The target is a staphylococcal protein from Bacteroidaceae, and the sequence shown may be only one domain of it.

Target sequence: MTLYDTKMMSLLNKLKEYDNQIIMLEKELKALIDQYSDGVTLKQQITLYQLMRSDLNYKNNKKIIESKLTLLRAERDKYYTDEMVNIQRMMDYI
Starting design, a 94-residue minibinder: SALIDELKRLVERLKAADPDEIRRIAPEMERVVTAIAFAGEDQPNPRRSRRDQRRIDELALGIIRAADDIDPEEGARKQIAFSEEAIELLERSS

Modelled complex:
Amino acid sequence: MTLYDTKMMSLLNKLKEYDNQIIMLEKELKALIDQYSDGVTLKQQITLYQLMRSDLNYKNNKKIIESKLTLLRAERDKYYTDEMVNIQRMMDYI
Amino acid sequence: SALIDELKRLVERLKAADPDEIRRIAPEMERVVTAIAFAGEDQPNPRRSRRDQRRIDELALGIIRAADDIDPEEGARKQIAFSEEAIELLERSS
Repeated sequence: MTLYDTKMMSLLNKLKEYDNQIIMLEKELKALIDQYSDGVTLKQQITLYQLMRSDLNYKNNKKIIESKLTLLRAERDKYYTDEMVNIQRMMDYI
Repeated sequence: SALIDELKRLVERLKAADPDEIRRIAPEMERVVTAIAFAGEDQPNPRRSRRDQRRIDELALGIIRAADDIDPEEGARKQIAFSEEAIELLERSS
């Protein structure tokens, strides 16, 4: 196992941690959007979705989840970019 | 029918739309697909299977939800795909 392989495995494991958190937030968002879907017809779901979309509590909760996703995706991308630069610098001096 | 023709026109506008036009199309498309989904409440179409009507209703809900996608271009791609499937089903039973 090379030093490069060890650093790449560490990078990939950290990205998996980010991806797991992103998946959890995506599931929360889907649950929020679909909260009035159980036990009702599809036509009722259309009506309930249209009413829910105008509700202030829904709007605020959706914005909170979406803001967390935007931030977390940006953190993941920054981590990947910074760590790839660090790995390249190490490979240049080894 | 008039609703199907209007949906077709909206789909063609959507294929050529920039983000501002996507936002302008969204309320028109929602009105049309809502009307399509509820058209059979008073006058059921006897030539349409219950399975096909259920799928049309699913597609209508999907089109409405897709207008709220964070990425307006991805939302538009979903709306186009769902609308084209709905049109096929609607024309098959008309």

Every structure and every binding effect described here is a computed prediction; none has been measured.

Start with R65K, a single substitution in the binder's third helix. In the starting design, which serves as the first running best, the binder's Arg65 packs against the target's Ile33 and Tyr49, forms a salt bridge with Asp34 and hydrogen-bonds to Ser37. Is the variant expected to keep, gain or lose binding? It is likely to gain binding, by a plain margin, so Lys65 is carried forward. The new lysine keeps Ile33, Tyr49 and the salt bridge to Asp34 but gives up Ser37. The contacts alone don't explain the gain; they show only that a positive charge still faces Asp34.

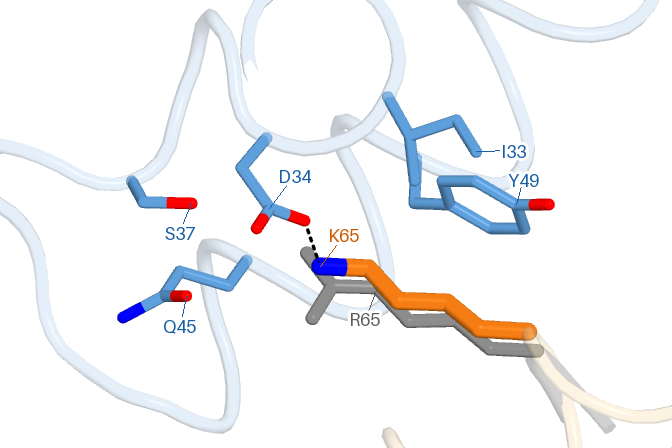
R65K beside the target's Ile33, Asp34, Ser37, Gln45 and Tyr49, with the old side chain in gray, the new one in orange and the target in blue. Here and below, any dashes link polar atoms that lie close in one sampled model; the description keeps to bonds found in a majority of the models.

Is the D5A/R48M/I70W variant predicted to be the better binder? Asp5, in the first helix, and Arg48, in a loop, have no steady contact with the target. Ile70, in the loop after the third helix, packs against the target's Glu66. The answer is no: the variant is predicted to be comparable, and the running best stays as it was. Ala5 and Met48 remain away from the target, while Trp70 now lies against Arg73 instead of Glu66. One partner replaces another, which may be why the prediction hardly moves.

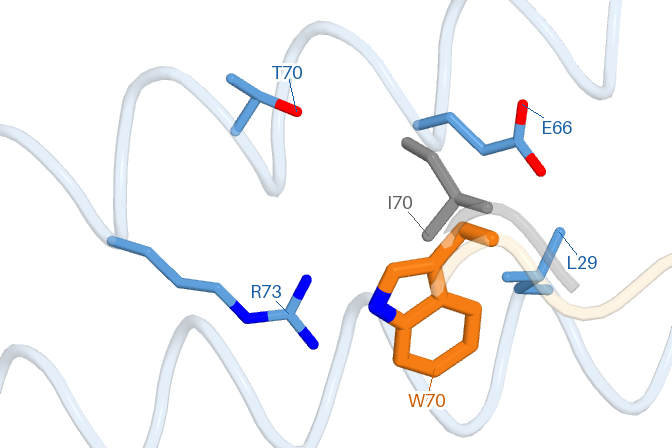
I70W, with the target's Leu29, Glu66, Thr70 and Arg73.

Which way, if any, does predicted binding move with I4E/R54Y/I64V? Ile4 sits in the first helix, clear of the target. Arg54 and Ile64 are both in the third helix, where Arg54 only grazes the target's Leu42 and Ile64 packs on Tyr49. No directional change is predicted, and none of the three substitutions is kept. Tyr54 rests more firmly on Leu42, and Val64 still packs on Tyr49. Valine is a slightly smaller hydrophobic residue than isoleucine, so it plausibly does much the same job here.

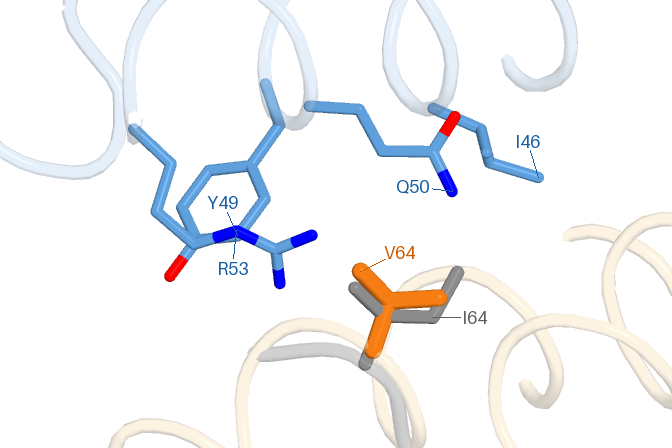
I64V, with the target's Ile46, Tyr49, Gln50 and Arg53.

After E88R, does the binder hold the target more or less avidly? Glu88 is in the fourth helix and has no steady contact with the target, so this substitution swaps a negative charge for a positive one away from the interface. Apparently neither: predicted binding looks unchanged, and Glu88 stays. Arg88 doesn't reach the target either, which probably accounts for the flat result.

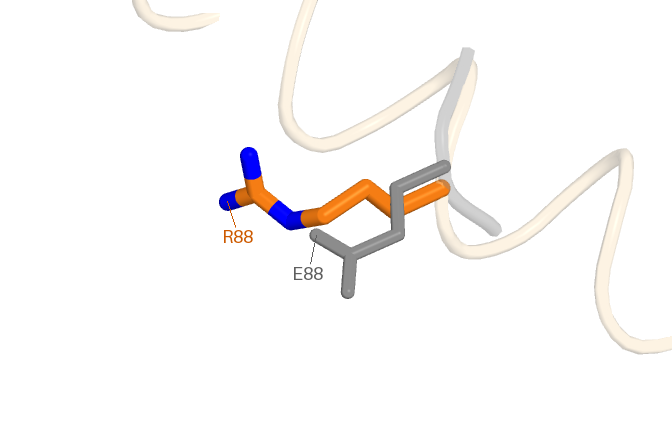
E88R in the fourth helix, with no target residue close enough to be drawn.

What would E30D/L61E/D68L do to target engagement? In the second helix, Glu30 hydrogen-bonds to the target's Gln50 and forms a salt bridge with Arg53. In the third, Leu61 packs on Gln45 and Ile46, while Asp68 hydrogen-bonds to Tyr49, pairs with Arg53 and makes a backbone hydrogen bond to Lys62. Engagement is probably much weaker, and the running best stands. The modelled complex no longer settles into a trustworthy arrangement, so the new contacts can't be read. A charge in place of a greasy leucine and a greasy leucine in place of a charge are both plausible causes, but this variant can't separate them.

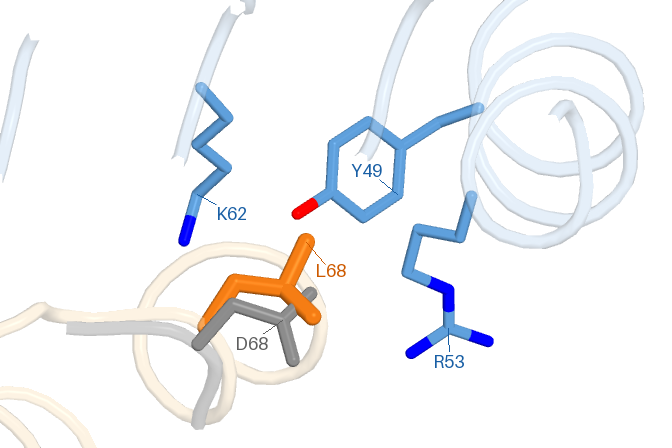
D68L laid onto the earlier design's pose, with the target's Tyr49, Arg53 and Lys62.

Is the E28Q/R54Y/I70W variant a weaker or a stronger partner? Glu28, in the second helix, has no steady contact with the target. Arg54 grazes Leu42, and Ile70 packs on Glu66. Apparently it is neither, by prediction, so the running best is unchanged. Gln28 still touches nothing, Tyr54 packs on Leu42, and Trp70 turns to Arg73. Meanwhile the binder's Glu58 loses its own contact with Leu42. Gains and losses of packing may roughly cancel.

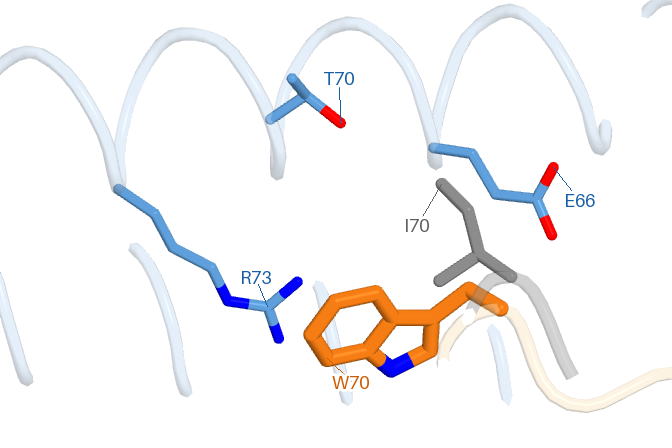
I70W, with the target's Glu66, Thr70 and Arg73.

Should we expect E30N/A37D/L61E to keep, gain or lose binding? Glu30 reaches Gln50 and Arg53, as before. Ala37, also in the second helix, makes a hydrogen bond to the target's Lys43 through its backbone, and Leu61 packs on Gln45 and Ile46. The variant is likely to lose binding, and by a large margin, so it is set aside. Again the model gives no reliable placement, and the contacts of the new side chains remain unknown. Asn30 lacks the negative charge that pairs with Arg53, and Glu61 puts a charge where a hydrophobic residue sat; either could contribute.

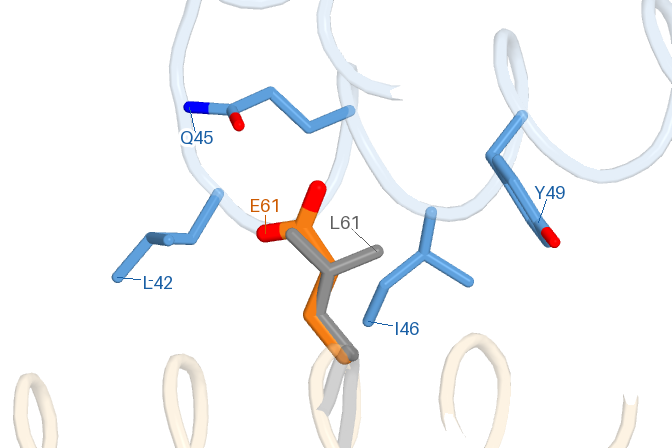
L61E laid onto the earlier design's pose, with the target's Leu42, Gln45, Ile46 and Tyr49.

Is E41N/D57S/K65L predicted to make a better binder? Glu41, in the second helix, packs on the target's Lys43. Asp57, in the third, packs on Leu42 and Lys43 and forms a salt bridge with that lysine. Lys65 holds Ile33, Tyr49 and Asp34. No, this one is predicted to be far worse, and the running best stays. Asn41 hardly meets Lys43, Ser57 keeps only Leu42, and Leu65 packs on Tyr36 and Tyr49 without the bridge to Asp34. The binder's Asp42 does pick up a salt bridge with Lys43, evidently without rescuing the design. Lost charge pairing is a likely factor, though the three substitutions can't be told apart.

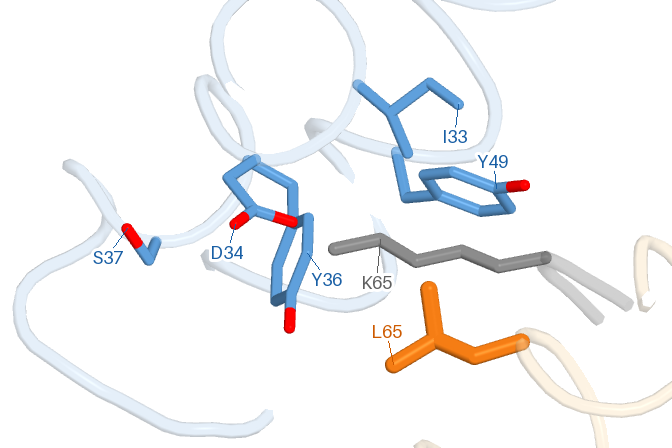
K65L, with the target's Ile33, Asp34, Tyr36, Ser37 and Tyr49.

E58D keeps the charge and shortens the side chain. In which direction does predicted binding go? Glu58, in the third helix, packs on the target's Leu42. The direction is sharply downward, so Glu58 is retained. Asp58 has no steady contact with the target, and the damage spreads: Thr34 loses its hydrogen bond to Gln50, Ala37 its backbone bond to Lys43, and Asp57 its packing on Lys43. Glu41 gains hydrogen bonds to the backbone of Leu42 and Lys43, but they don't appear to compensate. The shorter reach of aspartate probably matters, although losing Leu42 can't be the whole story, since E28Q/R54Y/I70W lost that same contact and held steady.

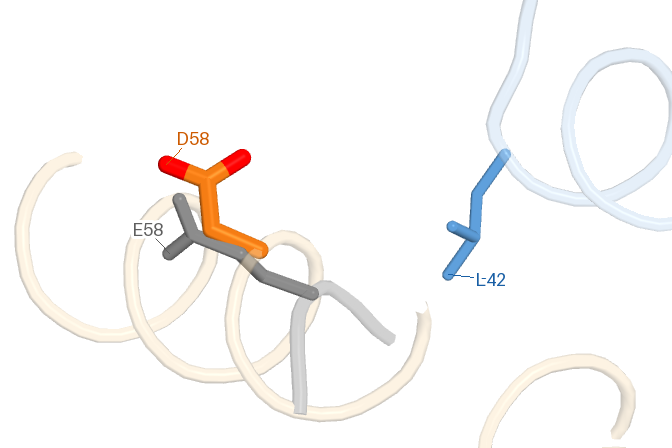
E58D, with the target's Leu42.

With E30D/K65Y/I70H, does the binder grip the target more or less avidly? Glu30 reaches Gln50 and Arg53, Lys65 packs on Ile33 and Tyr49 and pairs with Asp34, and Ile70 packs on Glu66. Less avidly, it seems: the predicted loss is plain, and nothing is carried forward. Yet the contacts look largely intact. Asp30 keeps its partners, His70 stays on Glu66, and Tyr65 still packs on Ile33 and Tyr49 while hydrogen-bonding to Asp34. What has gone is the positive charge at position 65, a possible reason that this variant alone can't confirm.

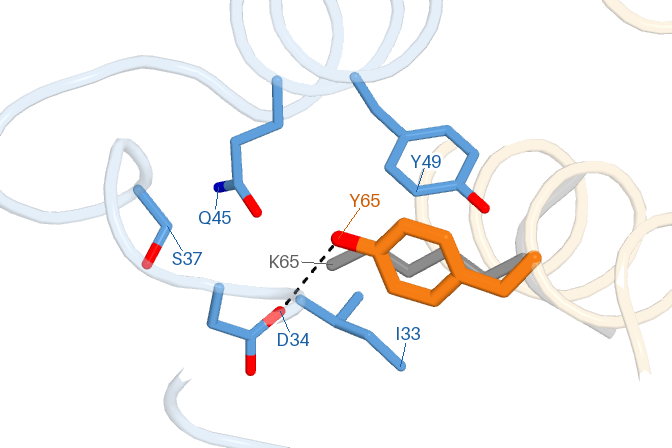
K65Y, with the target's Ile33, Asp34, Ser37, Gln45 and Tyr49.

What follows for target engagement from E30Q on its own? The substitution removes a negative charge from a residue that hydrogen-bonds to the target's Gln50 and forms a salt bridge with Arg53. Much weaker engagement is the prediction, and Glu30 stays. Gln30 still hydrogen-bonds to Arg53, but the salt bridge and the link to Gln50 are gone, as is Asp68's backbone bond to Lys62. An uncharged side chain is probably a poorer match for the positively charged arginine.

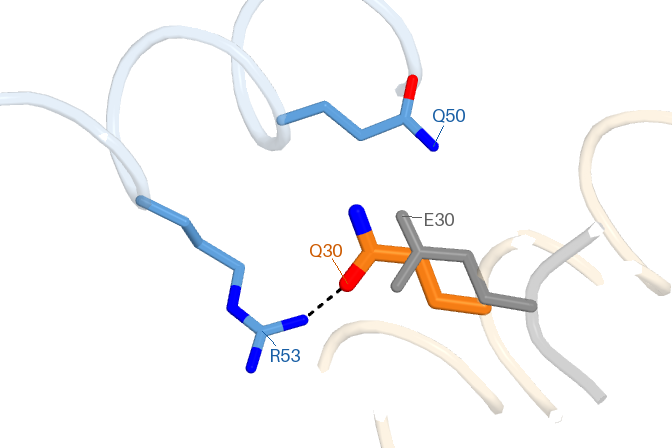
E30Q, with the target's Gln50 and Arg53.

And K65Y by itself: a weaker or a stronger partner? Lys65 packs on Ile33 and Tyr49 and bridges to Asp34. Weaker, it appears, and by a wide predicted margin, so the lysine remains. Tyr65 keeps its packing on Ile33 and Tyr49 but has no link to Asp34, while Ile64 newly touches Ile46. Because this is a single substitution, the predicted loss belongs to it. Tyrosine brings an aromatic ring but no positive charge to set against Asp34, a likely reason for the drop.

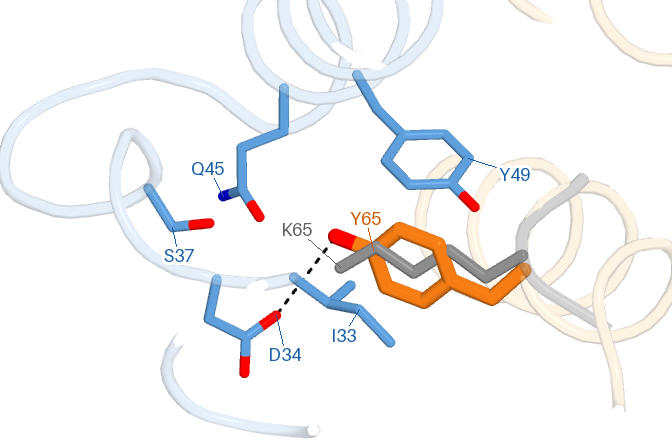
K65Y as a single substitution, with the target's Ile33, Asp34, Ser37, Gln45 and Tyr49.

Would E28Q/I70W/Q79M keep, gain or lose binding? Glu28 and Gln79, the latter in the fourth helix, have no steady contact with the target, and Ile70 packs on Glu66. A plain gain is likely, and all three substitutions enter the running best. Gln28 and Met79 still touch nothing on the target. Trp70 now packs on Leu29, Glu66, Leu69 and Arg73, the binder's Asp71 forms a salt bridge with Arg73, and Ile64 adds Ile46. Asp68 loses its backbone bond to Lys62. The large aromatic surface of tryptophan is a plausible source of the gain, but I70W came out level in two earlier combinations, so the credit can't be assigned to it alone.

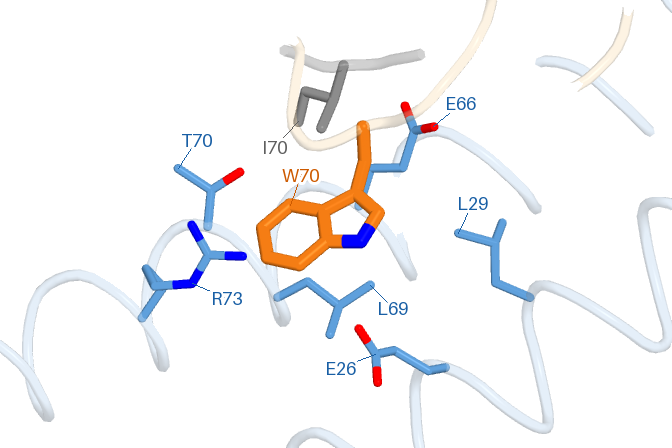
I70W, with the target's Glu26, Leu29, Glu66, Leu69, Thr70 and Arg73.

Is A37L predicted to improve this new running best? Ala37 contributes a backbone hydrogen bond to the target's Lys43. No, it is predicted to be plainly worse, and the alanine stays. Leu37 only brushes Ile46, and the backbone bond disappears. Its neighbor Phe38 loses its packing on Lys43 and Ile46, and Asp68 trades its salt bridge with Arg53 for one with Lys62. Leucine is much bulkier than alanine, and the extra size probably disturbs the fit.

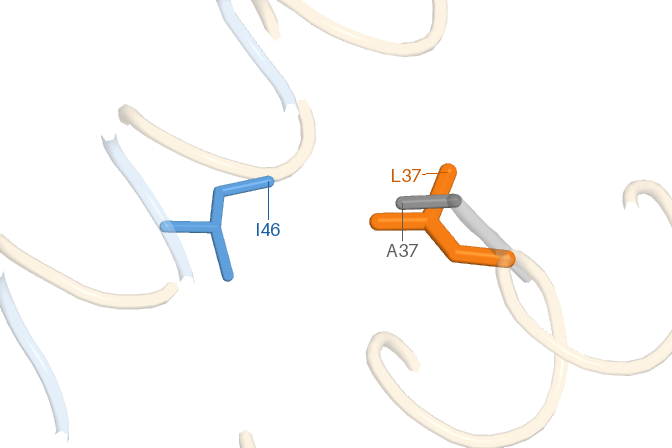
A37L, with the target's Ile46.

For L61Y/D68N/D71E, which way does predicted binding shift? Leu61 packs on Gln45 and Ile46, Asp68 hydrogen-bonds to Tyr49 and pairs with Arg53, and Asp71, in the loop beside Trp70, pairs with Arg73. Steeply downward, and all three substitutions are dropped. The modelled complex has no dependable arrangement, so there are no new contacts to interpret. Asn68 gives up the charge that pairs with Arg53, one possible cause among the three.

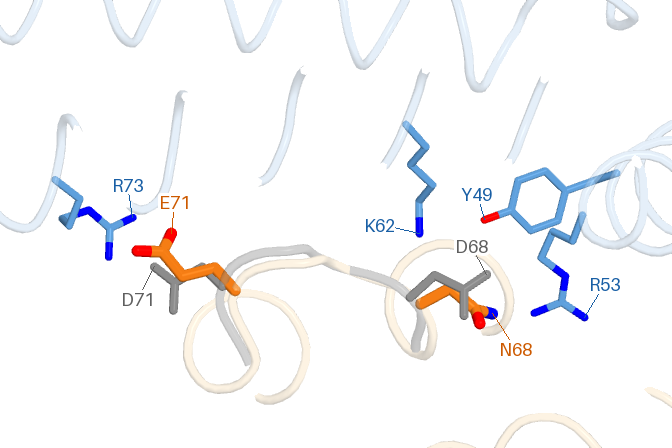
D68N and D71E laid onto the earlier design's pose, with the target's Tyr49, Arg53, Lys62 and Arg73.

After R54W, is the target bound more or less avidly? Arg54 merely skims the target's Leu42. Apparently neither, since predicted binding looks unchanged, and the arginine is kept. Trp54 does pack on Leu42, so a fuller contact brings no visible benefit. The contacts don't say why.

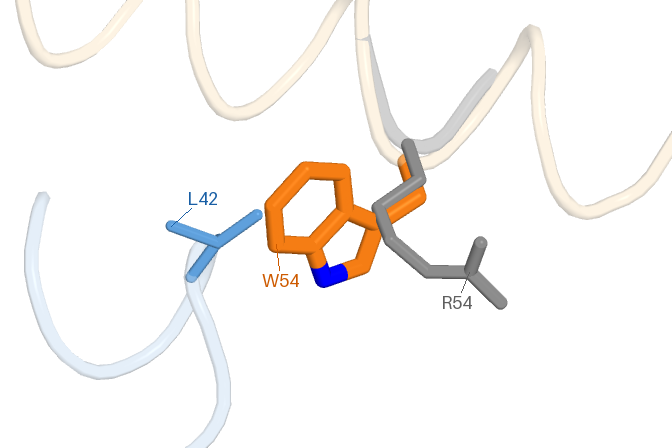
R54W, with the target's Leu42.

The overall best is therefore the running best that gained E28Q/I70W/Q79M on top of R65K. It is predicted to bind far better than the starting design.

Final design: SALIDELKRLVERLKAADPDEIRRIAPQMERVVTAIAFAGEDQPNPRRSRRDQRRIDELALGIIKAADDWDPEEGARKMIAFSEEAIELLERSS

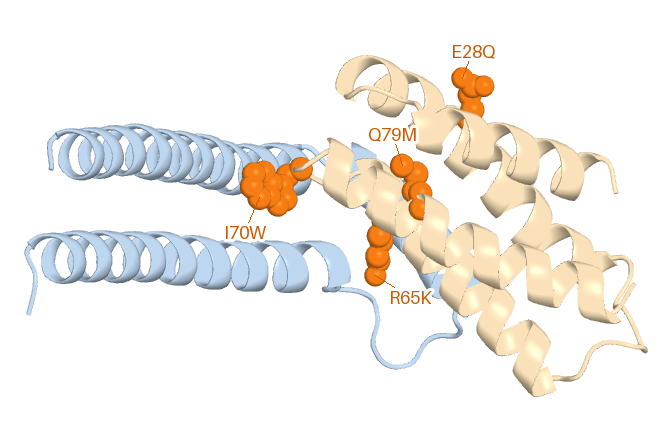
The whole final complex, with the target in pale blue, the binder in pale orange and the side chains that differ from the start as orange spheres.

What does this target want from a binder? The predictions favor a positive charge at position 65, facing Asp34 between Ile33 and Tyr49. Lysine is preferred to arginine, and tyrosine is costly even alone. They favor glutamate at 30, opposite Gln50 and Arg53; glutamine fails alone, while aspartate keeps the contacts but was never tested by itself. Glutamate also suits 58, where shortening it to aspartate is costly, and position 37 favors a small alanine over leucine.

Other lessons are softer. Leucine at 61, against Gln45 and Ile46, and aspartate at 68, near Tyr49 and Arg53, look important, but their replacements were tried only in combinations. The same caution covers the acids at 41 and 57 near Lys43. Tryptophan at 70 can cover Leu29, Glu66, Leu69 and Arg73, yet its benefit appeared in only one of three combinations. Position 54 seems tolerant, and valine at 64 was harmless in company.

The things to avoid, then, are losing the charge at 30 or 65, shortening 58 and adding bulk at 37. Changes far from the target, such as E88R, are predicted to matter little.